Interviewer: The target is a bacterial response regulatory domain-containing protein, with this sequence: MPIRILLADDHQLVRQGLKLLLERKGFKVTAEAENGHEAVKLAKELRPDVALIDIAMPLLNGLDAQREIQRLSPKTKTILLTMHTESHYLLEAVRAGAKGVVLKTHASEDLVRAIREASRGGTYMSPEVSRALVQILRRMGFQNDSFGAGPDGL

The starting minibinder is: SGDDEDLLKITIDIKLLDADGNVVDEKRLVRTVDRDDEEEIEYAANIGAIEIYAVHGDFMDAVKAAGLDPKDYTVKAKIRFN

This is the structural model for those sequences.
Amino acid sequence: MPIRILLADDHQLVRQGLKLLLERKGFKVTAEAENGHEAVKLAKELRPDVALIDIAMPLLNGLDAQREIQRLSPKTKTILLTMHTESHYLLEAVRAGAKGVVLKTHASEDLVRAIREASRGGTYMSPEVSRALVQILRRMGFQNDSFGAGPDGL
Amino acid sequence: SGDDEDLLKITIDIKLLDADGNVVDEKRLVRTVDRDDEEEIEYAANIGAIEIYAVHGDFMDAVKAAGLDPKDYTVKAKIRFN
């Protein structure tokens, strides 16, 4: 069965292009939303496998939409789409339970991998996003705090 | 490749400890990468750090939701490579 996708982005041309990409790769876009409130409503009603959510949507932004989707359709995996690697949205997305963050400019390369990883319960970030996030975590002083860290590592 | 000798399994065990050191919650994360691909290994390490941060937050949220003091709890992570 194809992975069922909710696609939420307020920019119609971007949304049309992403839908074409996804359908050519064998995914099923079961719903489209233009704002965060629509995205939440459709996720609750249709219970997609994956929700692709633009971070900068009107009315209810992508972060708040993601939080509501996690609450109302907890089996739906969320992936945020962004134009930039700006730091404060990225950590909030991770804390809110996003299974991925993909740069829109790399959607053709990254999005299929992100959807498949998220559907397995894993996490995917565009590589530039992953590097930015780690640097933010280091600046905040978030470091590993391991108990029993012994020789069983590499 | 599809050969197990070419694969590296990364296991992250994340535990929530109370003030006495008892494990009161835990989560295990597993990822497999190409053992010889240094960029893939670095990427997996970055994702692992991000996942630990997310789970740390989830654990502390659960402590707060239970009406407990986060200062009495510790999160520890152990990373294994096989």

Designer: All structures and outcomes here are computed predictions, and real binding may differ.

Interviewer: Does glutamine in place of Ile52, in the binder's second helix, make it stickier in the prediction?

Designer: No, it is predicted to be about equally sticky. Glutamine keeps isoleucine's contact with the target's Phe142 and adds a hydrogen bond to Asn144, while binder Tyr43 loses its packing against target Met125 and Ser130. Gains and losses may cancel. The starting design remains the baseline, the best so far.

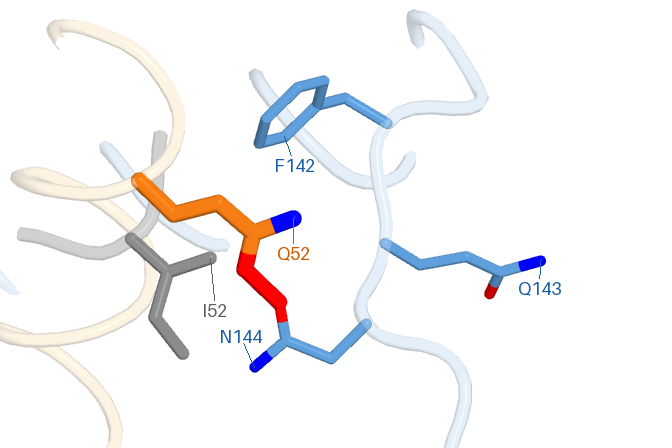
Glutamine in place of Ile52 near target Phe142 and Asn144, with the old side chain gray, the new one orange and target residues blue. Only one of the repeated predictions is pictured each time, with dashes for its possible hydrogen bonds; the text follows the consensus of the predictions, so the two can differ.

Interviewer: Is tighter or looser binding expected with glutamine in place of Arg31 and arginine in place of Ile79?

Designer: Tighter, in the prediction. Both lie on binder strands. Position 31 gives up a salt bridge to target Glu117 and a hydrogen bond to the Thr123 backbone. Position 79, previously without steady contact, now grazes target Ser146 and Phe147. Those contacts don't explain the gain, and neither edit can take sole credit. Both enter the baseline.

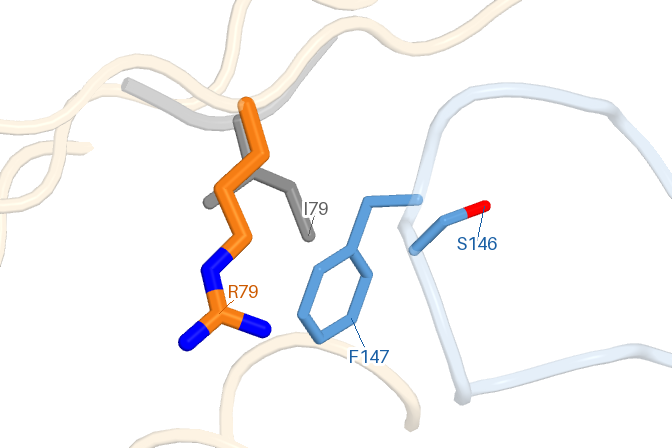
Arginine in place of Ile79, with target Ser146 and Phe147.

Interviewer: How would you classify the predicted effect of valine in place of Asn46 with asparagine in place of Ala54?

Designer: Strongly affinity-reducing, with no reliable bound arrangement predicted. In the baseline's second helix, Asn46 rests against target Ser130 and Val134, and Ala54 just reaches Val94. Valine is less suited to helices, and asparagine may crowd a spot that fits alanine, but I can't separate their effects. Neither is kept.

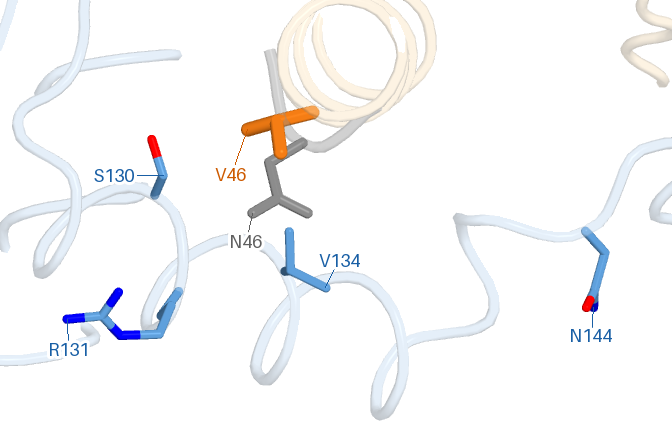
Valine in place of Asn46, with target Ser130, Arg131 and Val134.

Interviewer: Is the mutant with glutamine in place of Tyr53 predicted to be a stronger binder?

Designer: No, it is expected to be far weaker, and its placement on the target becomes uncertain. Tyr53 extends from the second helix to the target's Leu91, Arg95, Leu137 and Phe142. A broad aromatic ring suits that largely greasy patch, which a smaller, polar glutamine probably cannot cover. Tyrosine stays.

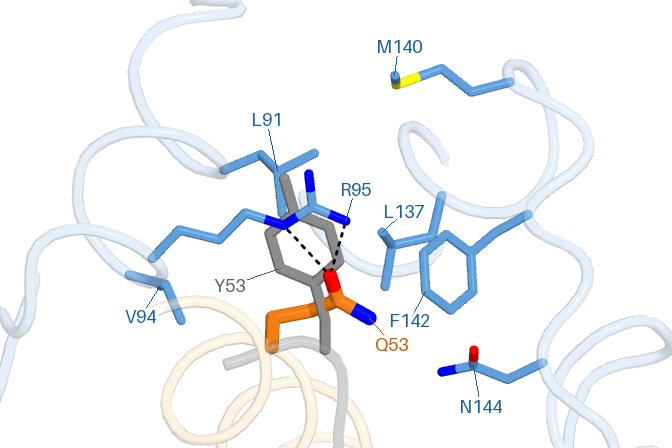
Glutamine in place of Tyr53, with target Leu91, Arg95, Leu137 and Phe142.

Interviewer: Is the target expected to be bound less tightly with asparagine in place of Tyr43?

Designer: No, much more tightly, in the prediction. On the second helix, Tyr43 lies against target Tyr124, Met125, Pro127 and Ser130, and hydrogen-bonds to the Met125 backbone. Asparagine keeps that bond and the Pro127 contact, and adds a hydrogen bond to Ser130.

Elsewhere, binder Glu40 gains a salt bridge to target Arg113, Ile47 reaches target Tyr124, and Tyr53 reaches target Met140, though binder Glu51 loses its bond to the Thr123 backbone. I infer that a compact polar group lets the helix settle better against this loop. Asn43 joins the baseline.

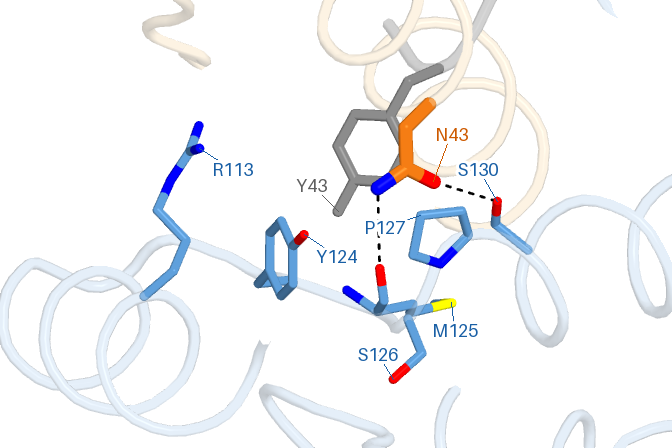
Asparagine in place of Tyr43, with target Tyr124, Met125, Pro127 and Ser130.

Interviewer: Could you tell me whether isoleucine in place of Thr32, together with isoleucine in place of Tyr53, weakens predicted binding?

Designer: Yes, it is predicted to be much weaker. Position 32, on the second strand, keeps its backbone hydrogen bond to target Arg113. Ile53 touches target Leu137, Phe142 and Phe147, but loses tyrosine's contacts with Leu91, Arg95 and Met140. The binder shifts, separating its Ile50 from target Val94 and its His56 from Phe142. I suspect the missing ring, although two residues change. Both edits are dropped.

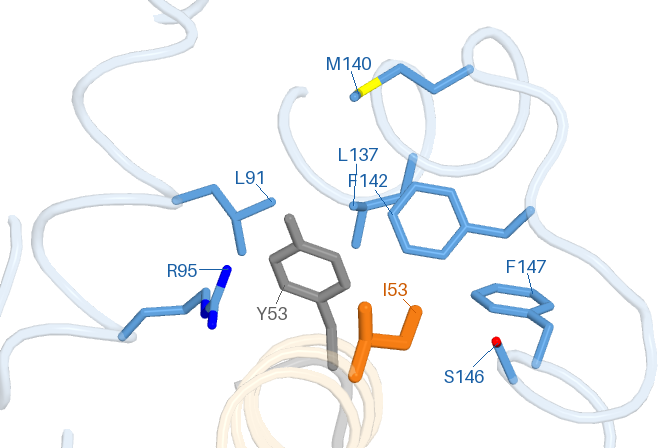
Isoleucine in place of Tyr53, with target Leu91, Arg95, Leu137, Met140 and Phe142.

Interviewer: Does isoleucine in place of Thr32, paired with lysine in place of Ala66, make the modelled binder stickier?

Designer: Yes, stickier, by the prediction. The binder shifts, and position 32 trades its backbone hydrogen bond to target Arg113 for a glancing contact. Position 66, in the second helix, has no steady target contact either way. Isoleucine suits strands and lysine suits exposed helices, but the contacts don't account for the gain. Both enter the baseline, which also points toward Ile53 as the trouble in the previous mutant.

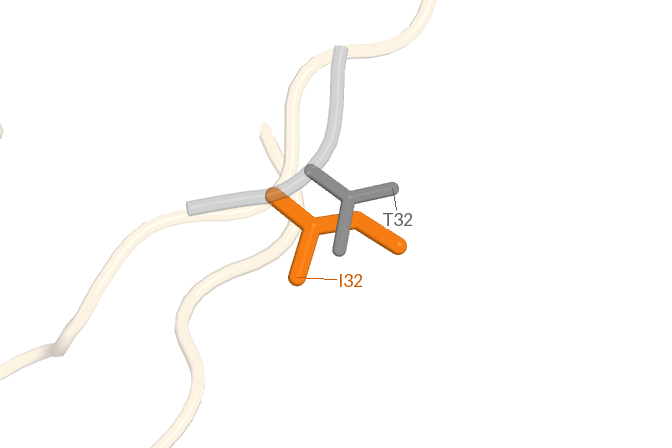
Isoleucine in place of Thr32, with no target residue close enough to be drawn.

Interviewer: Tighter or looser predicted binding with glycine in place of Asn43?

Designer: Looser, in the prediction. Glycine only brushes target Ser130, losing asparagine's hydrogen bonds to Ser130 and the Met125 backbone, along with its Pro127 contact. It also tends to destabilize helices. So asparagine's advantage over tyrosine seems to involve its polar group as well as its smaller size. Asn43 stays.

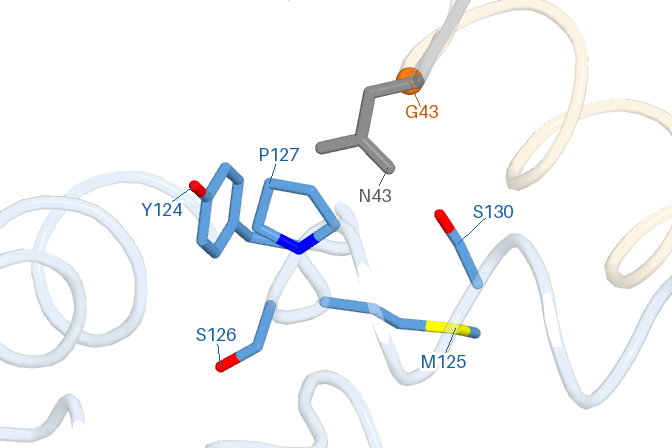
Glycine in place of Asn43, with target Met125, Pro127 and Ser130.

Interviewer: Would you class phenylalanine in place of Ile50 as enhancing, reducing or neutral for predicted affinity?

Designer: Strongly reducing, as modelled. From the middle of the second helix, Ile50 nestles among target Val94, Met125, Ser130, Leu133 and Val134. Phenylalanine reaches Leu91 and Leu137 but gives up Ser130 and Val134. Both side chains are hydrophobic, so shape is the likely issue: this hollow seems to fit a branched chain better than a large, flat ring. Isoleucine remains.

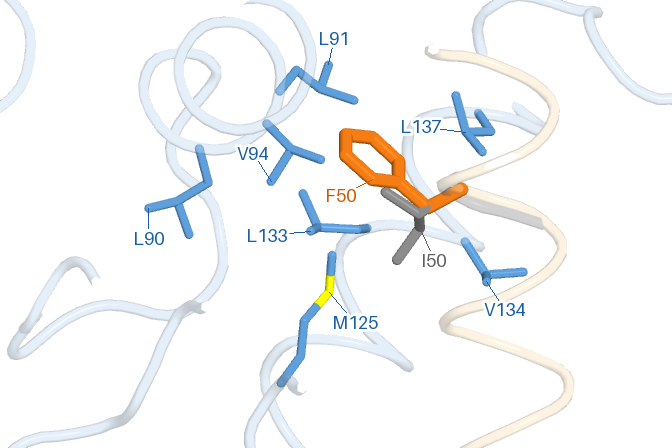
Phenylalanine in place of Ile50, with target Leu91, Val94, Met125, Leu133 and Leu137.

Interviewer: Is a stronger binder expected with methionine in place of Lys76 and phenylalanine in place of Lys78?

Designer: No, it is predicted to bind about as well. On the third strand, Lys76 has no steady partner and Lys78 only skims target Asp152. Met76 now meets target Phe147, and Phe78 meets Gly148, while binder Lys27 comes near the like-charged target Lys99. The target's glycine-rich tail may be too mobile to reward extra packing. The baseline is unchanged.

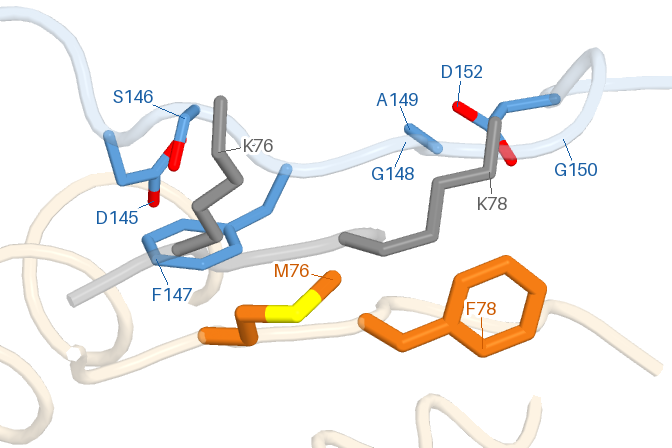
Methionine in place of Lys76 and phenylalanine in place of Lys78, with target Phe147, Gly148 and Asp152.

Interviewer: Will the modelled target be held less tightly with methionine in place of Arg79?

Designer: Yes, less tightly in the prediction. Arg79, on the third strand, lightly touches target Asp152, whereas methionine has no steady contact. Positive charge may help near that acidic residue, which fits the earlier gain when arginine replaces isoleucine alongside another edit. So faint a contact is thin evidence for the cause, though. Arginine is retained.

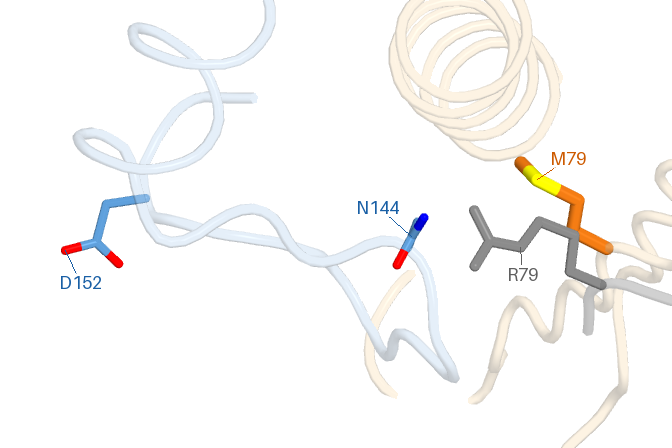
Methionine in place of Arg79, with target Asn144 and Asp152.

Interviewer: I wonder whether asparagine in place of Lys76 and tyrosine in place of Arg80 make a weaker binder in the prediction.

Designer: Not weaker, just about equivalent in predicted binding. Neither third-strand position holds a steady target contact before or after, so these charges seem dispensable. The baseline stands.

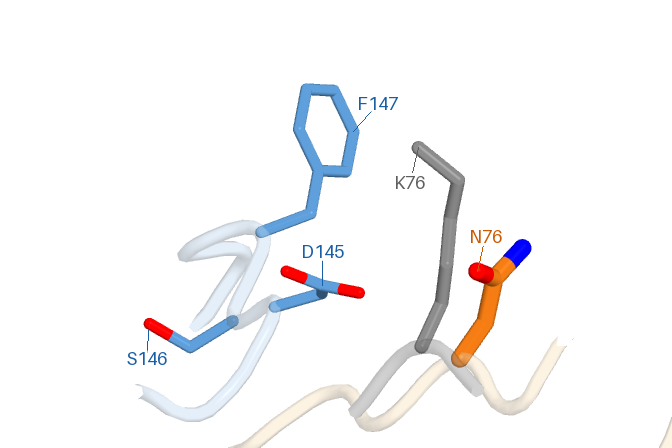
Asparagine in place of Lys76, with target Asp145, Ser146 and Phe147.

Interviewer: Do aspartate in place of Ala49 and glutamate in place of Tyr53 make the binder stickier, as computed?

Designer: No, it is predicted to be less sticky. Position 49, in the second helix, only grazes the target around Val134 and Leu137 in either form. Glu53 keeps target Leu137 and Phe142 but loses Leu91, Arg95 and Met140.

Binder Ile50 gains target Leu137 and Ala54 gains Arg95, but His56 loses target Phe142, and binder Lys27 approaches the like-charged target Lys99. Losing the ring and placing acids beside greasy residues could both contribute. Neither edit is kept.

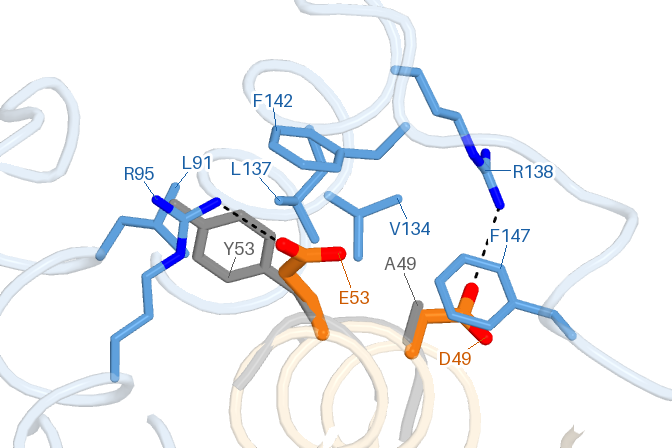
Aspartate in place of Ala49 and glutamate in place of Tyr53, with target Arg95, Val134, Leu137 and Phe142.

Interviewer: Does the prediction turn tighter or looser with valine in place of Glu51 and tyrosine in place of Phe81?

Designer: Neither, really; predicted binding holds. In the second helix, valine keeps glutamate's packing against target Thr123 without its hydrogen bond. Position 81, on the third strand, makes no steady contact either way. Binder Val30 gains a backbone hydrogen bond to target Arg120, and Ile52 reaches target Phe147, perhaps compensating. The baseline stays.

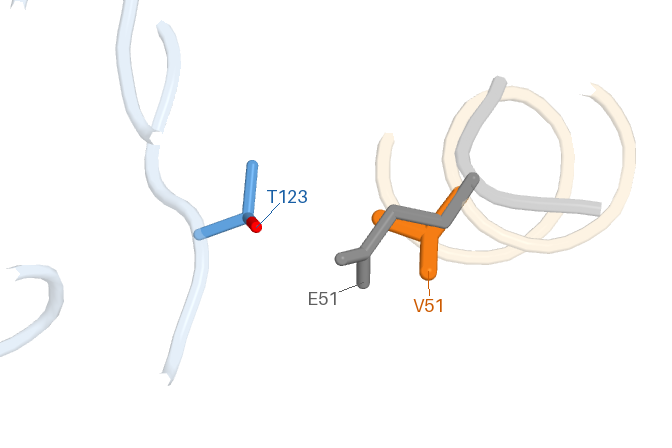
Valine in place of Glu51, with target Thr123.

Interviewer: How does the prediction classify glutamate in place of both Lys15 and Lys78?

Designer: Neutral for predicted affinity. Position 15, on the first strand, has no steady target contact with either charge, and position 78 loses only its faint touch on target Asp152. Both seem too peripheral for charge reversal to matter much. The baseline keeps its lysines.

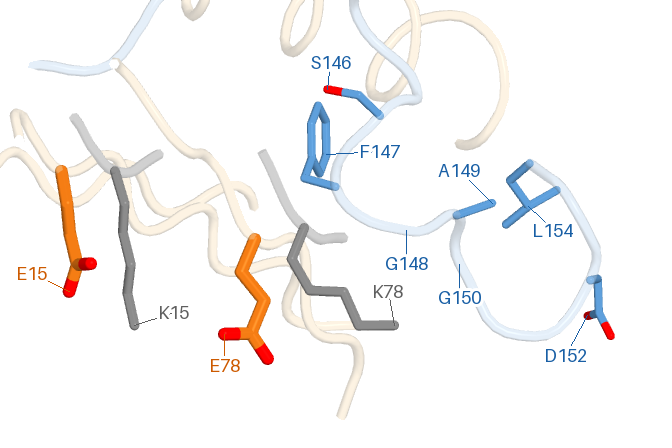
Glutamate in place of Lys15 and Lys78, with target Phe147, Gly148 and Asp152.

Interviewer: Is the mutant with aspartate in place of Glu40 and glutamine in place of Arg80 expected to bind more strongly?

Designer: No, about as well, in the prediction. Aspartate preserves the second helix's salt bridge to target Arg113, suggesting that either acid can reach. Position 80 still lacks a steady partner, and binder Ile52 picks up target Phe147 without evident benefit. Neither edit is carried forward.

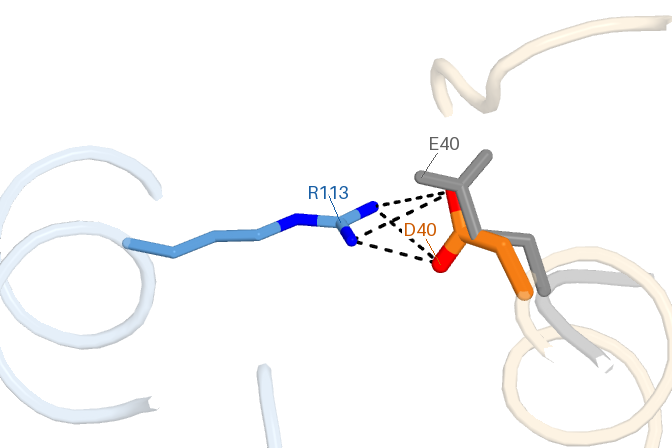
Aspartate in place of Glu40, with target Arg113.

Interviewer: Is the target predicted to be bound less tightly with leucine in place of Tyr53 and asparagine in place of Asp61?

Designer: Yes, far less tightly, with no dependable complex predicted. The edits remove both the ring lying across the target's Leu91, Arg95, Leu137, Met140 and Phe142, and the charge behind binder Asp61's salt bridge to Arg95. Either loss could matter, though every replacement for Tyr53 so far accompanies weaker predicted binding. Both edits are discarded.

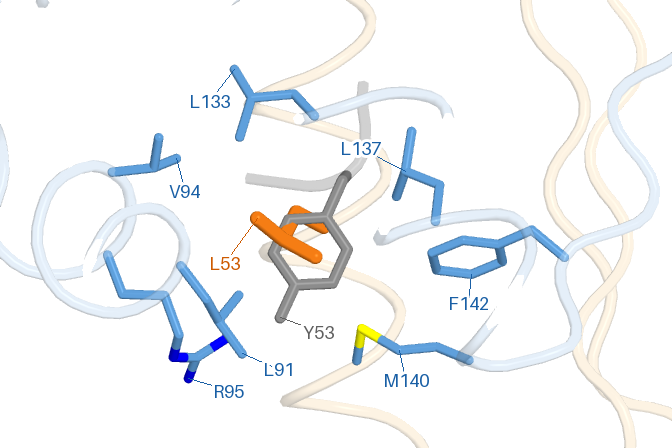
Leucine in place of Tyr53, with target Leu91, Arg95, Leu137, Met140 and Phe142.

Interviewer: Might proline in place of Asp61, with glutamine in place of Phe81, weaken the computed binding?

Designer: Yes, it is predicted to be much weaker. Position 61 loses its salt bridge to target Arg95, and so does binder Asp58. Binder His56 leaves target Phe142, although Ala54 gains contact with Arg95. Proline may distort the second helix as well as removing a charge. Position 81 has no steady target contact either way, but losing its ring could disturb the binder's fold, so the cause stays open. Neither edit is kept.

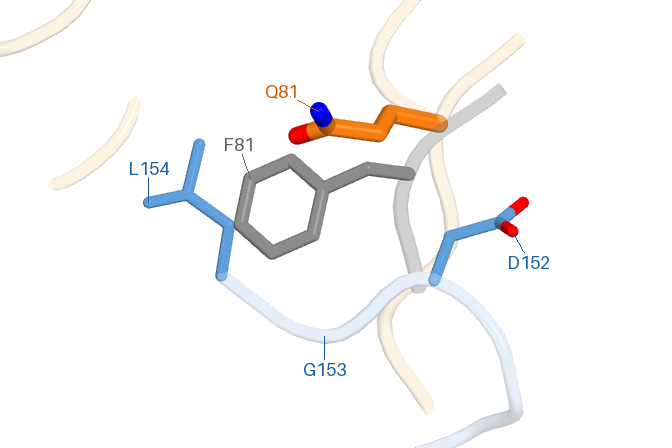
Glutamine in place of Phe81, with target Asp152, Gly153 and Leu154.

Interviewer: Which design comes out best overall?

Designer: The baseline carrying Gln31, Ile32, Asn43, Lys66 and Arg79. It is predicted to bind far better than the start, with a confidently modelled interface. Its sequence is: SGDDEDLLKITIDIKLLDADGNVVDEKRLVQIVDRDDEEEIENAANIGAIEIYAVHGDFMDAVKAKGLDPKDYTVKAKRRFN

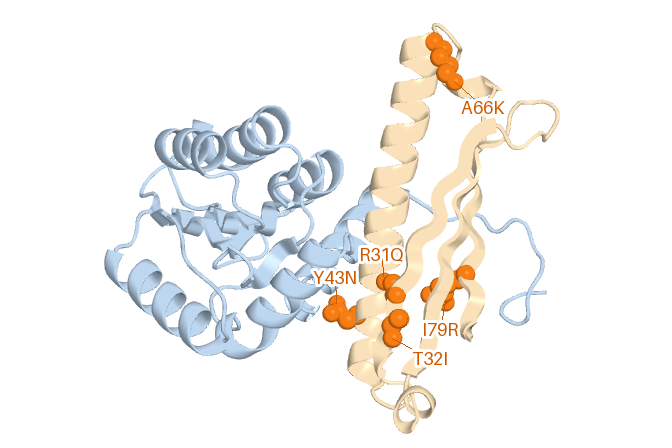
The whole final complex, with the target pale blue, the binder pale orange and side chains that differ from the start as orange spheres.

Interviewer: What does this target want from a binder?

Designer: The predictions favor an interface carried by the binder's second helix. They favor branched, hydrophobic Ile50 among target Val94, Met125, Leu133 and Val134, and aromatic Tyr53 across target Leu91, Arg95, Leu137, Met140 and Phe142. At position 43 they prefer compact, polar asparagine, bonding to target Ser130 and the Met125 backbone.

Around these, binder Asn46, Ile47, Glu51, Ile52 and His56 add packing, with some tolerance at 51 and 52. Acids meet the target's arginines: either acid at 40 for Arg113, and aspartates at 58 and 61 for Arg95, though their individual worth is not isolated. Arginine is preferred to methionine at 79, while extra contacts with the target's tail bring no clear gain on their own.

The predictions argue against phenylalanine at 50, smaller nonaromatic residues at 53, and tyrosine or glycine at 43. They also caution against valine at 46 with asparagine at 54, and proline at 61 with glutamine at 81, each judged only as a pair.